A phenylalanine on a loop, close to a helix bearing leucine and alanine, marks the site on this target, a VOC family protein from a Planctomycetales bacterium. An 89-residue minibinder was mutated against it, with each variant built on and compared with the incumbent, the best design so far. All structures and binding outcomes here were computed, and none was measured in an experiment.

Target sequence: MTPPEIHSLCPLLQVFDMPLSLAFYRDVLGFEVVQQSSPGDSCDWVWLKCNAAQLMLNTMFESDSRPAIPNEVRNGHHGDTGLFIETPHVDTMYEFLIRRGFAVEPPVVRPYGMKQLYLKDPDGYGICFQWPATGQVND

Starting binder: GNPNTKKGTYEVDGKELEVLFSSVDLEAFKKLKLSKKESDEVIKEAYEAAKEQAKEDPKKPAFVYDPEYNFSGFVRLQDGKLVILAVVN

Predicted starting complex, target first:
Amino acid sequence: MTPPEIHSLCPLLQVFDMPLSLAFYRDVLGFEVVQQSSPGDSCDWVWLKCNAAQLMLNTMFESDSRPAIPNEVRNGHHGDTGLFIETPHVDTMYEFLIRRGFAVEPPVVRPYGMKQLYLKDPDGYGICFQWPATGQVND
Amino acid sequence: GNPNTKKGTYEVDGKELEVLFSSVDLEAFKKLKLSKKESDEVIKEAYEAAKEQAKEDPKKPAFVYDPEYNFSGFVRLQDGKLVILAVVN
């Protein structure tokens, strides 16, 4: 007996400020809003896609009680969670981010052959863009 | 208020402006090692961007990138105060 087929994965992240998370994922990283719980950037839930890459964001607070500033302890706890996102354009993504003023370290080729670009989202979740070092596409 | 909130005071157009940061973002801002005048100029730029964004949608942050001072961040007006939501430089 084998388990039934599974097709895709879509993580759900808990965020403190939906407009800020959309400014990061949609406006900087280029994800598209596919669905949302209500119109506008202050909705409680959103589904984001960029080709096969996808995630959902959900507010962790009641809409009228969200803090203005993130909780540093909670954000630190997210440091053990990372989203690994495949793109052959790792170097181009790096150049795009530094042109926008993001303080990201240059991509690193790991011992197992992957080139990786690491950053954090506004809630402390790790984001790692990666691709095999031999398969990079520059523009 | 929020125990993680830090405040900075800056001069913009001859007036004091109270600016809110998290501890992490304030430390990131301080790592730029800007003079007082340079800090006031960056804060003025962020304040103007946040004011302009607030005309469209007061909940949306503005993204500010100043390559002269190597500042990059998401900012917003909240209750008349400038909030540095994330320093990303």

At the start, the binder's P61, F74 and L85 lay against the target helix carrying L20. Binder F63, F74 and V88 gathered around the target's phenylalanine, F102, while binder R76 formed a salt bridge with target D17. Mutations below always refer to the binder.

K59S with Y65F ranked better and became the incumbent. The loop lysine had only grazed target P19 and S42, whereas serine hydrogen-bonded to S42. On the binder's third strand, F65 kept the tyrosine's contacts with target R99, R100 and G101, so the hydroxyl appeared dispensable. Binder S72 also moved its hydrogen bond from the backbone of target R100 to that of G101. Either mutation could have supplied the gain.

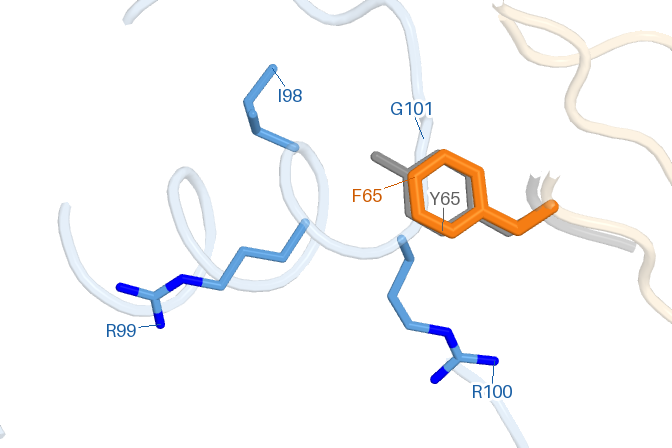
Y65F beside target I98, R99, R100 and G101, with the old side chain in gray, the new in orange and target residues in blue. Throughout, dashed lines are the polar contacts of just the one model drawn; the text follows the consensus of the predictions, so the two can differ.

A86T with N89L gave a poorer predicted binder. Both sit in the binder's C-terminal loop. T86 merely brushed target L20, and L89 skimmed A103 and V104 without finding a hydrophobic seat. Meanwhile binder V88 lost its backbone hydrogen bond to target A103, a plausible source of the decline.

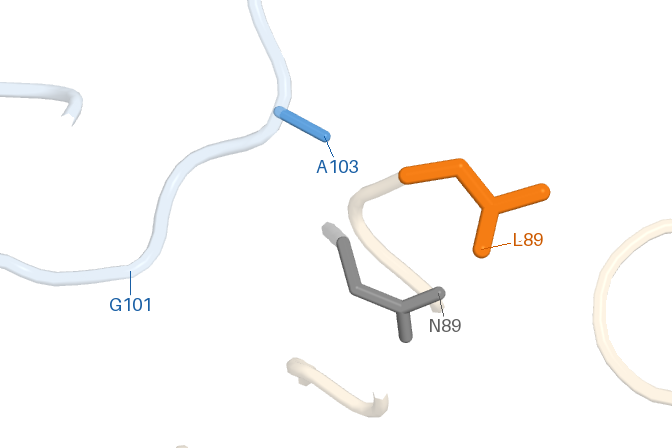
N89L with target G101 and A103.

V88N with N89L ranked better and was carried forward. Valine 88 had rested on target F102 and paired with the backbone of A103, but asparagine largely withdrew. L89 took over that backbone bond and settled against target F24, F102, D121 and P122. The same leucine had missed this mostly nonpolar patch in the previous variant, which suggests that its value depended on the neighboring residues letting the tail shift.

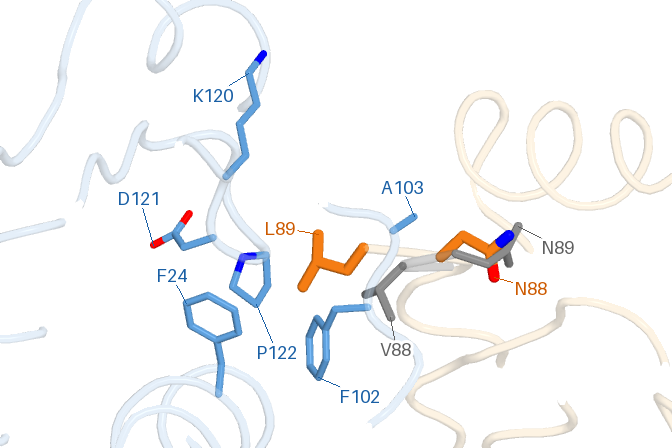
N89L and V88N near target F24, F102, A103, D121 and P122, with the old binder laid onto the new pose.

S72A with L89R made a far poorer predicted binder. On the fourth strand, alanine still touched target G101 but had no hydroxyl to bond with its backbone. R89 left the patch around target F24 and lost the backbone bond to A103. A charged group is costly to bury among nonpolar side chains, although the missing serine bond may have mattered too.

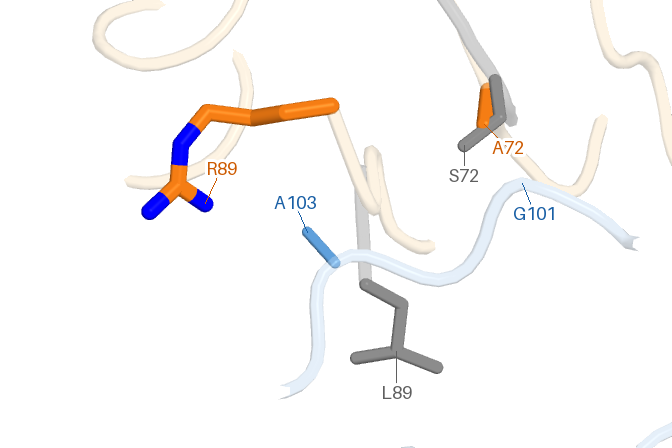
L89R and S72A beside target G101 and A103, with the old binder laid onto the new pose.

S22E, F74I and L89E together ranked far worse. No reliable pose emerged, so only the old contacts could be read. Binder S22, on the second strand, had hydrogen-bonded to target E72, and F74, on the fourth, had bridged target L20, A23 and F102. The mutations risked putting acid against acid, shrinking a central hydrophobic side chain and bringing a negative charge near target D121.

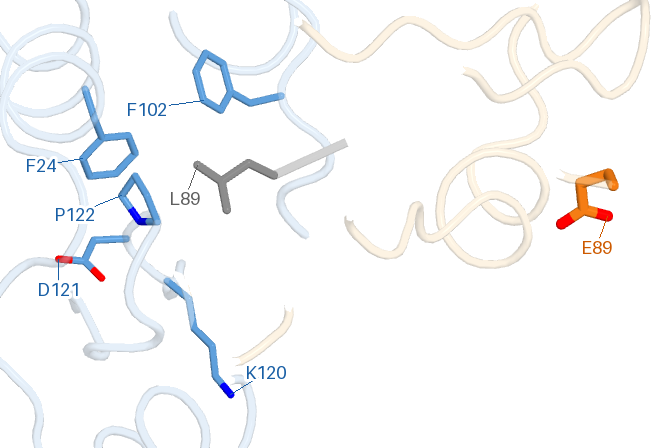
L89E laid onto the earlier pose, among target F24, F102, K120, D121 and P122.

With R76H and Q78D, the ranking fell sharply. The model could not place this binder with confidence. On the fourth strand, R76 had reached target D17 despite the like charge of nearby R66, while Q78 had only brushed target A68. Histidine is shorter and mostly neutral, so it probably could not sustain the salt bridge.

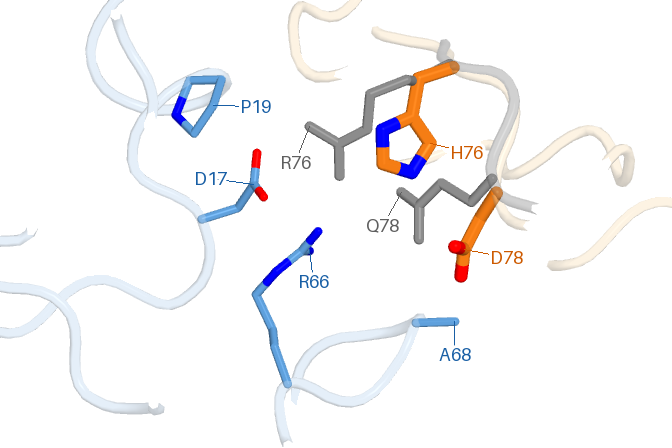
R76H and Q78D near target D17, P19, R66 and A68.

V83A with N88K was a much poorer predicted binder. Its position on the target was uncertain. V83, on the fifth strand, had leaned on target A68, and alanine offers less surface for that contact. N88 had made little contact, but a lysine there might have unsettled the tail next to L89.

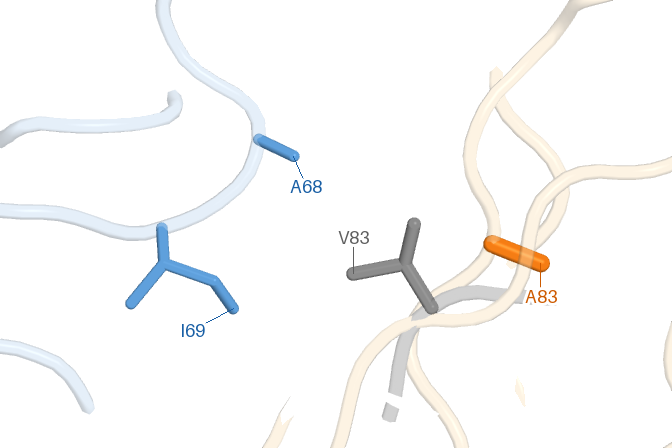
V83A laid onto the earlier pose, beside target A68 and I69.

V24K with L89Q ranked worse. In the binder's first helix, K24 kept its hydrogen bond to target E72, which used the binder's backbone and so needed no particular side chain. Q89 lost leucine's hydrophobic contacts and its backbone bond to target A103. Binder N88 moved onto target F102, and binder S72 switched back to the R100 backbone, evidently without making up the loss. Even an uncharged polar residue seemed ill suited to position 89.

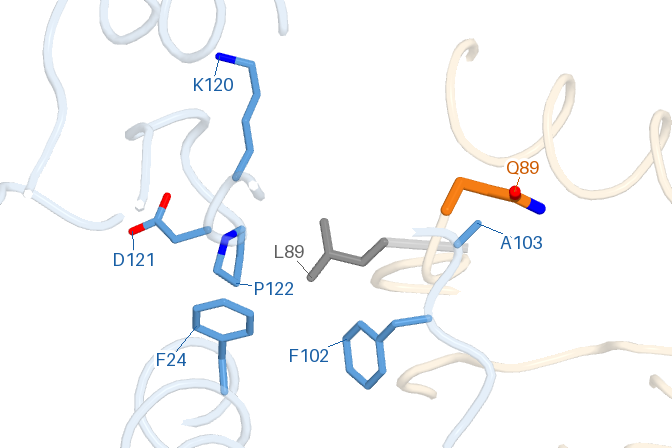
L89Q with target F24, F102, A103, K120, D121 and P122.

Combining V24T, R76S and N88A produced a far poorer predicted binder. It had no dependable pose. The old contacts at binder positions 24 and 88 were a backbone bond and a light touch, so the likeliest cause was position 76, where serine has neither the charge nor the reach to pair with target D17 as arginine had.

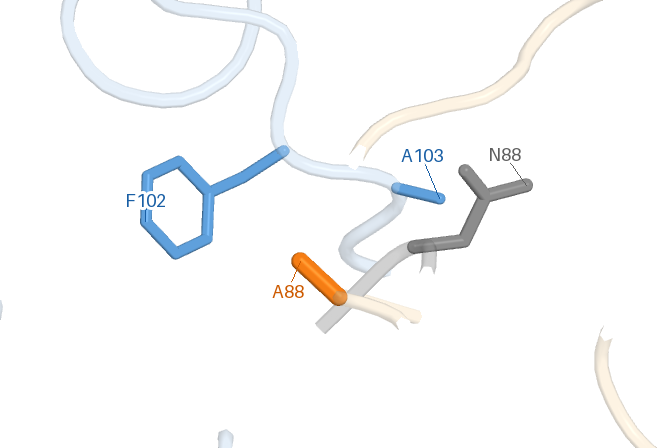
N88A beside target F102 and A103.

S22D with P61F ranked far worse. Aspartate gave up serine's hydrogen bond to target E72, perhaps through repulsion, and only skimmed I69 and P70. The loop proline had fitted against target P19, L20 and A23, while the bulkier phenylalanine kept P19 and L20 but traded A23 for D17. That may have crowded the acid that binder R76 paired with, though the two mutations could not be separated.

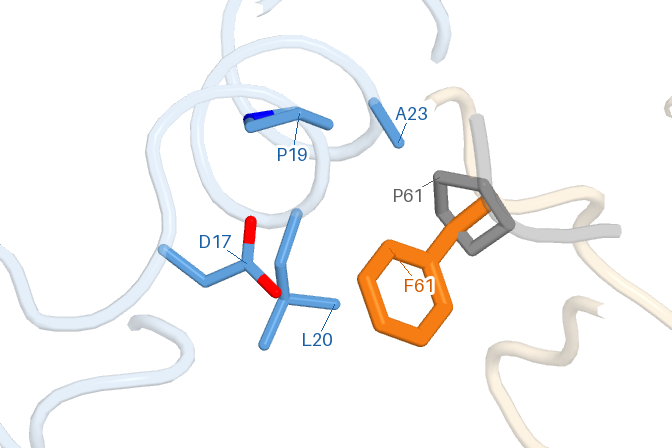
P61F against target D17, P19, L20 and A23.

S23G, S59I and L89M left the ranking about level, and the incumbent stayed. G23, in the first helix, retained a backbone bond to target E72. I59 made fuller contact with target P19, D41 and S42 than serine, which by then only grazed them, yet there was no net gain. M89 reproduced leucine's contacts, backbone bond included, as might be expected of another sizeable nonpolar side chain.

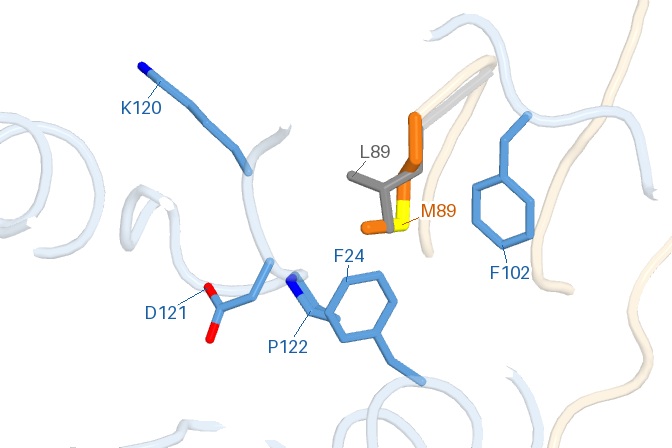
L89M among target F24, F102, K120, D121 and P122.

F63M with S72K was a far poorer predicted binder. No trustworthy complex was modelled. The third-strand F63 had laid its ring against target R100 and F102, and the small S72 had fitted closely against G101. Methionine lacks that flat face, and lysine would bring bulk and positive charge near target R100, so either could have been responsible.

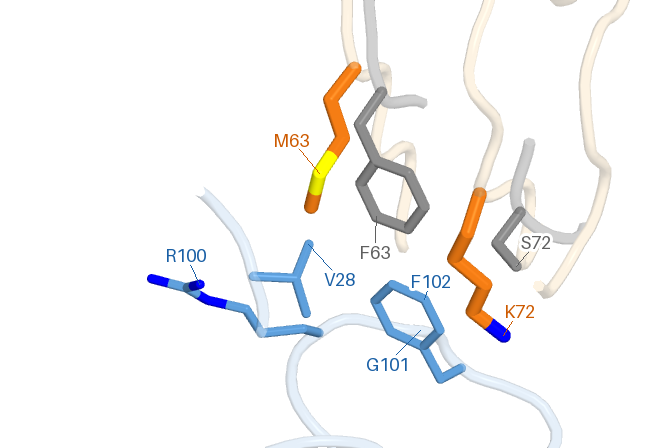
F63M and S72K near target V28, R100, G101 and F102.

S59V with L89F ranked about the same, and neither mutation was kept. V59 rested on target P19, and F89 occupied leucine's patch with the backbone bond to A103 intact, although binder F63 lost touch with target R100. Position 89 thus appeared to need hydrophobic bulk more than one exact shape.

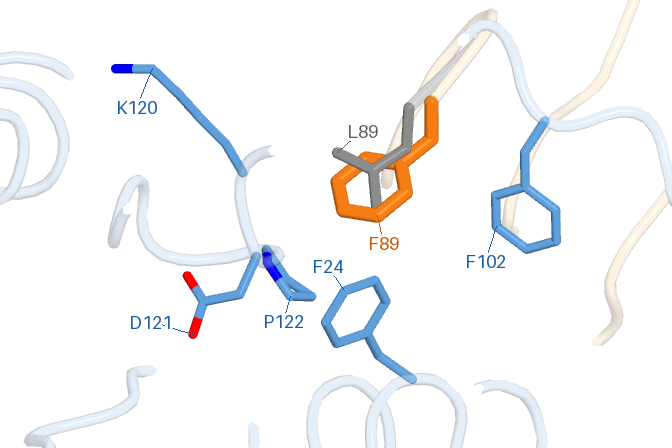
L89F among target F24, F102, K120, D121 and P122.

S59D, F65H and L89K ranked far worse. D59 touched target P19, hydrogen-bonded to S42 and formed a salt bridge with R66, while H65 kept phenylalanine's contacts with R100 and G101. K89, however, left the nonpolar patch and lost the backbone bond to A103, just as arginine and glutamine had. The new polar contacts apparently could not repay that loss.

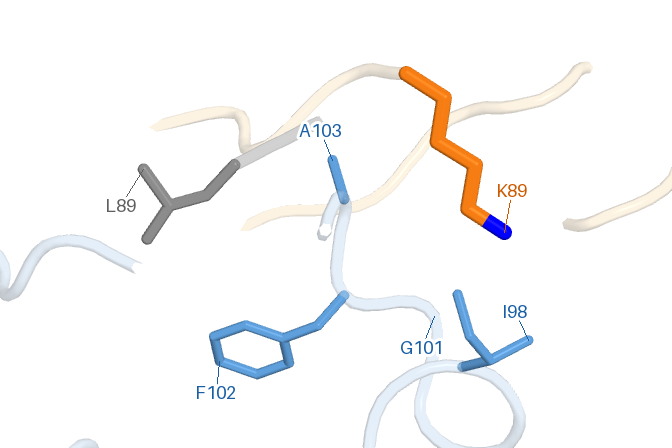
L89K near target I98, G101, F102 and A103, with the old binder laid onto the new pose.

F63K with F74K yielded a much poorer predicted binder. The model found no convincing placement. The two rings had covered target L20, A23, R100 and F102 from the binder's sheet. Lysines would put charge into this largely hydrophobic center and probably be repelled by R100.

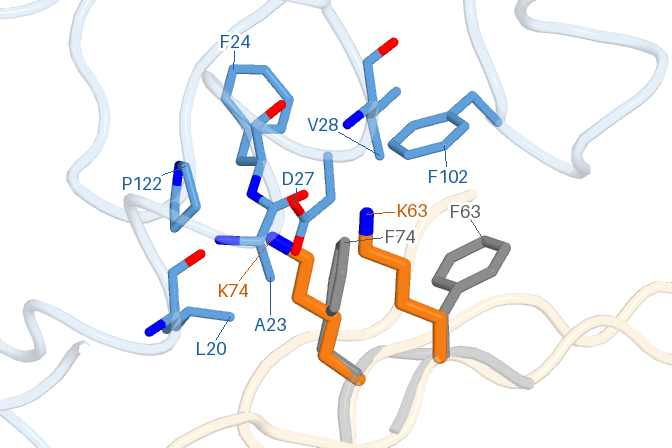
F74K and F63K laid onto the earlier pose, near target L20, A23, F24, V28 and F102.

F21Y with R76Q also ranked far worse. Its pose was unresolved. F21, on the second strand, had scarcely reached target I69, whereas R76 had held the salt bridge to D17, which neutral glutamine cannot form. Histidine, serine and glutamine at position 76 had all accompanied steep declines, implicating the arginine even though it was never mutated alone.

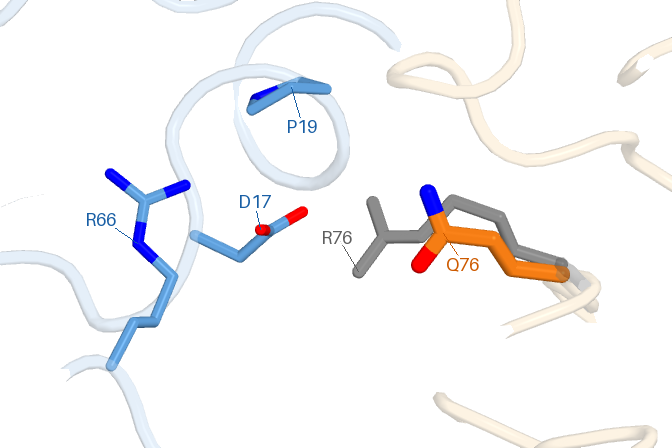
R76Q near target D17, P19 and R66.

For P61A with F63V, predicted binding was far poorer. No pose was reliable enough to inspect. Both mutations trimmed side chains that had met the target, P61 at P19, L20 and A23, and F63 at R100 and F102. Remaining nonpolar was apparently not enough, perhaps because the smaller residues left gaps or the loop lost proline's rigidity.

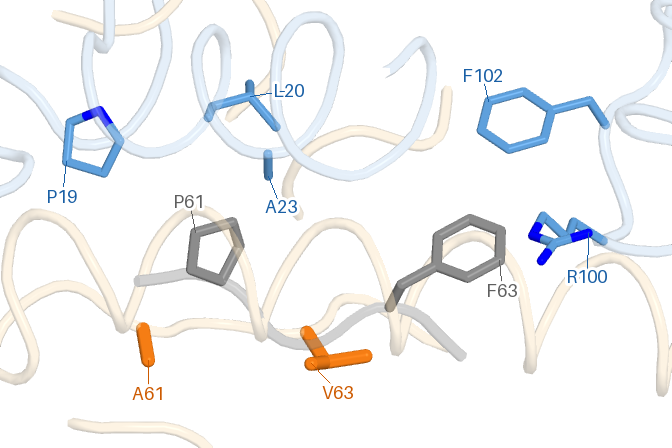
P61A and F63V laid onto the earlier pose, beside target P19, L20, A23, R100 and F102.

T9V, V24E and A86T gave a better predicted binder and became the incumbent. Position 9, on the first strand, and position 86, in the tail, had no lasting target contact before or after. E24 lost the backbone bond to target E72 and only brushed it. These contacts did not explain the gain, and no single mutation could be credited.

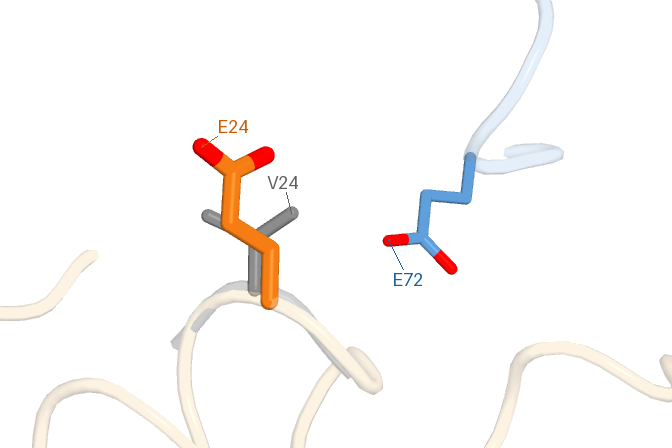
V24E beside target E72.

That variant was the best overall, carrying T9V, V24E, K59S, Y65F, A86T, V88N and N89L. It ranked far better than the starting design and had a confidently predicted interface.

Final binder: GNPNTKKGVYEVDGKELEVLFSSEDLEAFKKLKLSKKESDEVIKEAYEAAKEQAKEDPSKPAFVFDPEYNFSGFVRLQDGKLVILTVNL

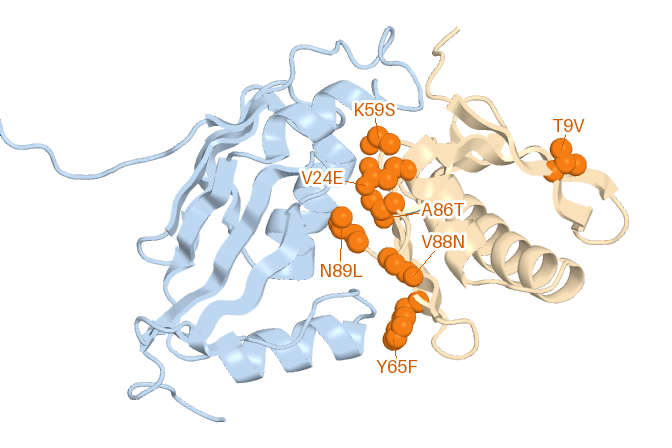
The final complex, with the target in pale blue, the binder in pale orange and side chains that differ from the start as orange spheres.

The predictions favored a binder that covered the target's hydrophobic center, with aromatic rings at binder positions 63 and 74 around target F102 and a compact proline at 61 against P19, L20 and A23. Position 89 did best with leucine, methionine or phenylalanine, seated against target F24, F102 and P122 and paired with the backbone of A103, an arrangement first seen when N88 replaced valine. At the edges, the predictions favored binder R76 opposite target D17, a small hydrogen-bonding S72 at G101 and, more tentatively, V83 against A68, while position 59 tolerated several side chains. They disfavored polar or charged residues at 89, loss of the rings at 63 and 74, and removal of R76. Because every variant combined mutations, the preferences seen repeatedly were the best supported.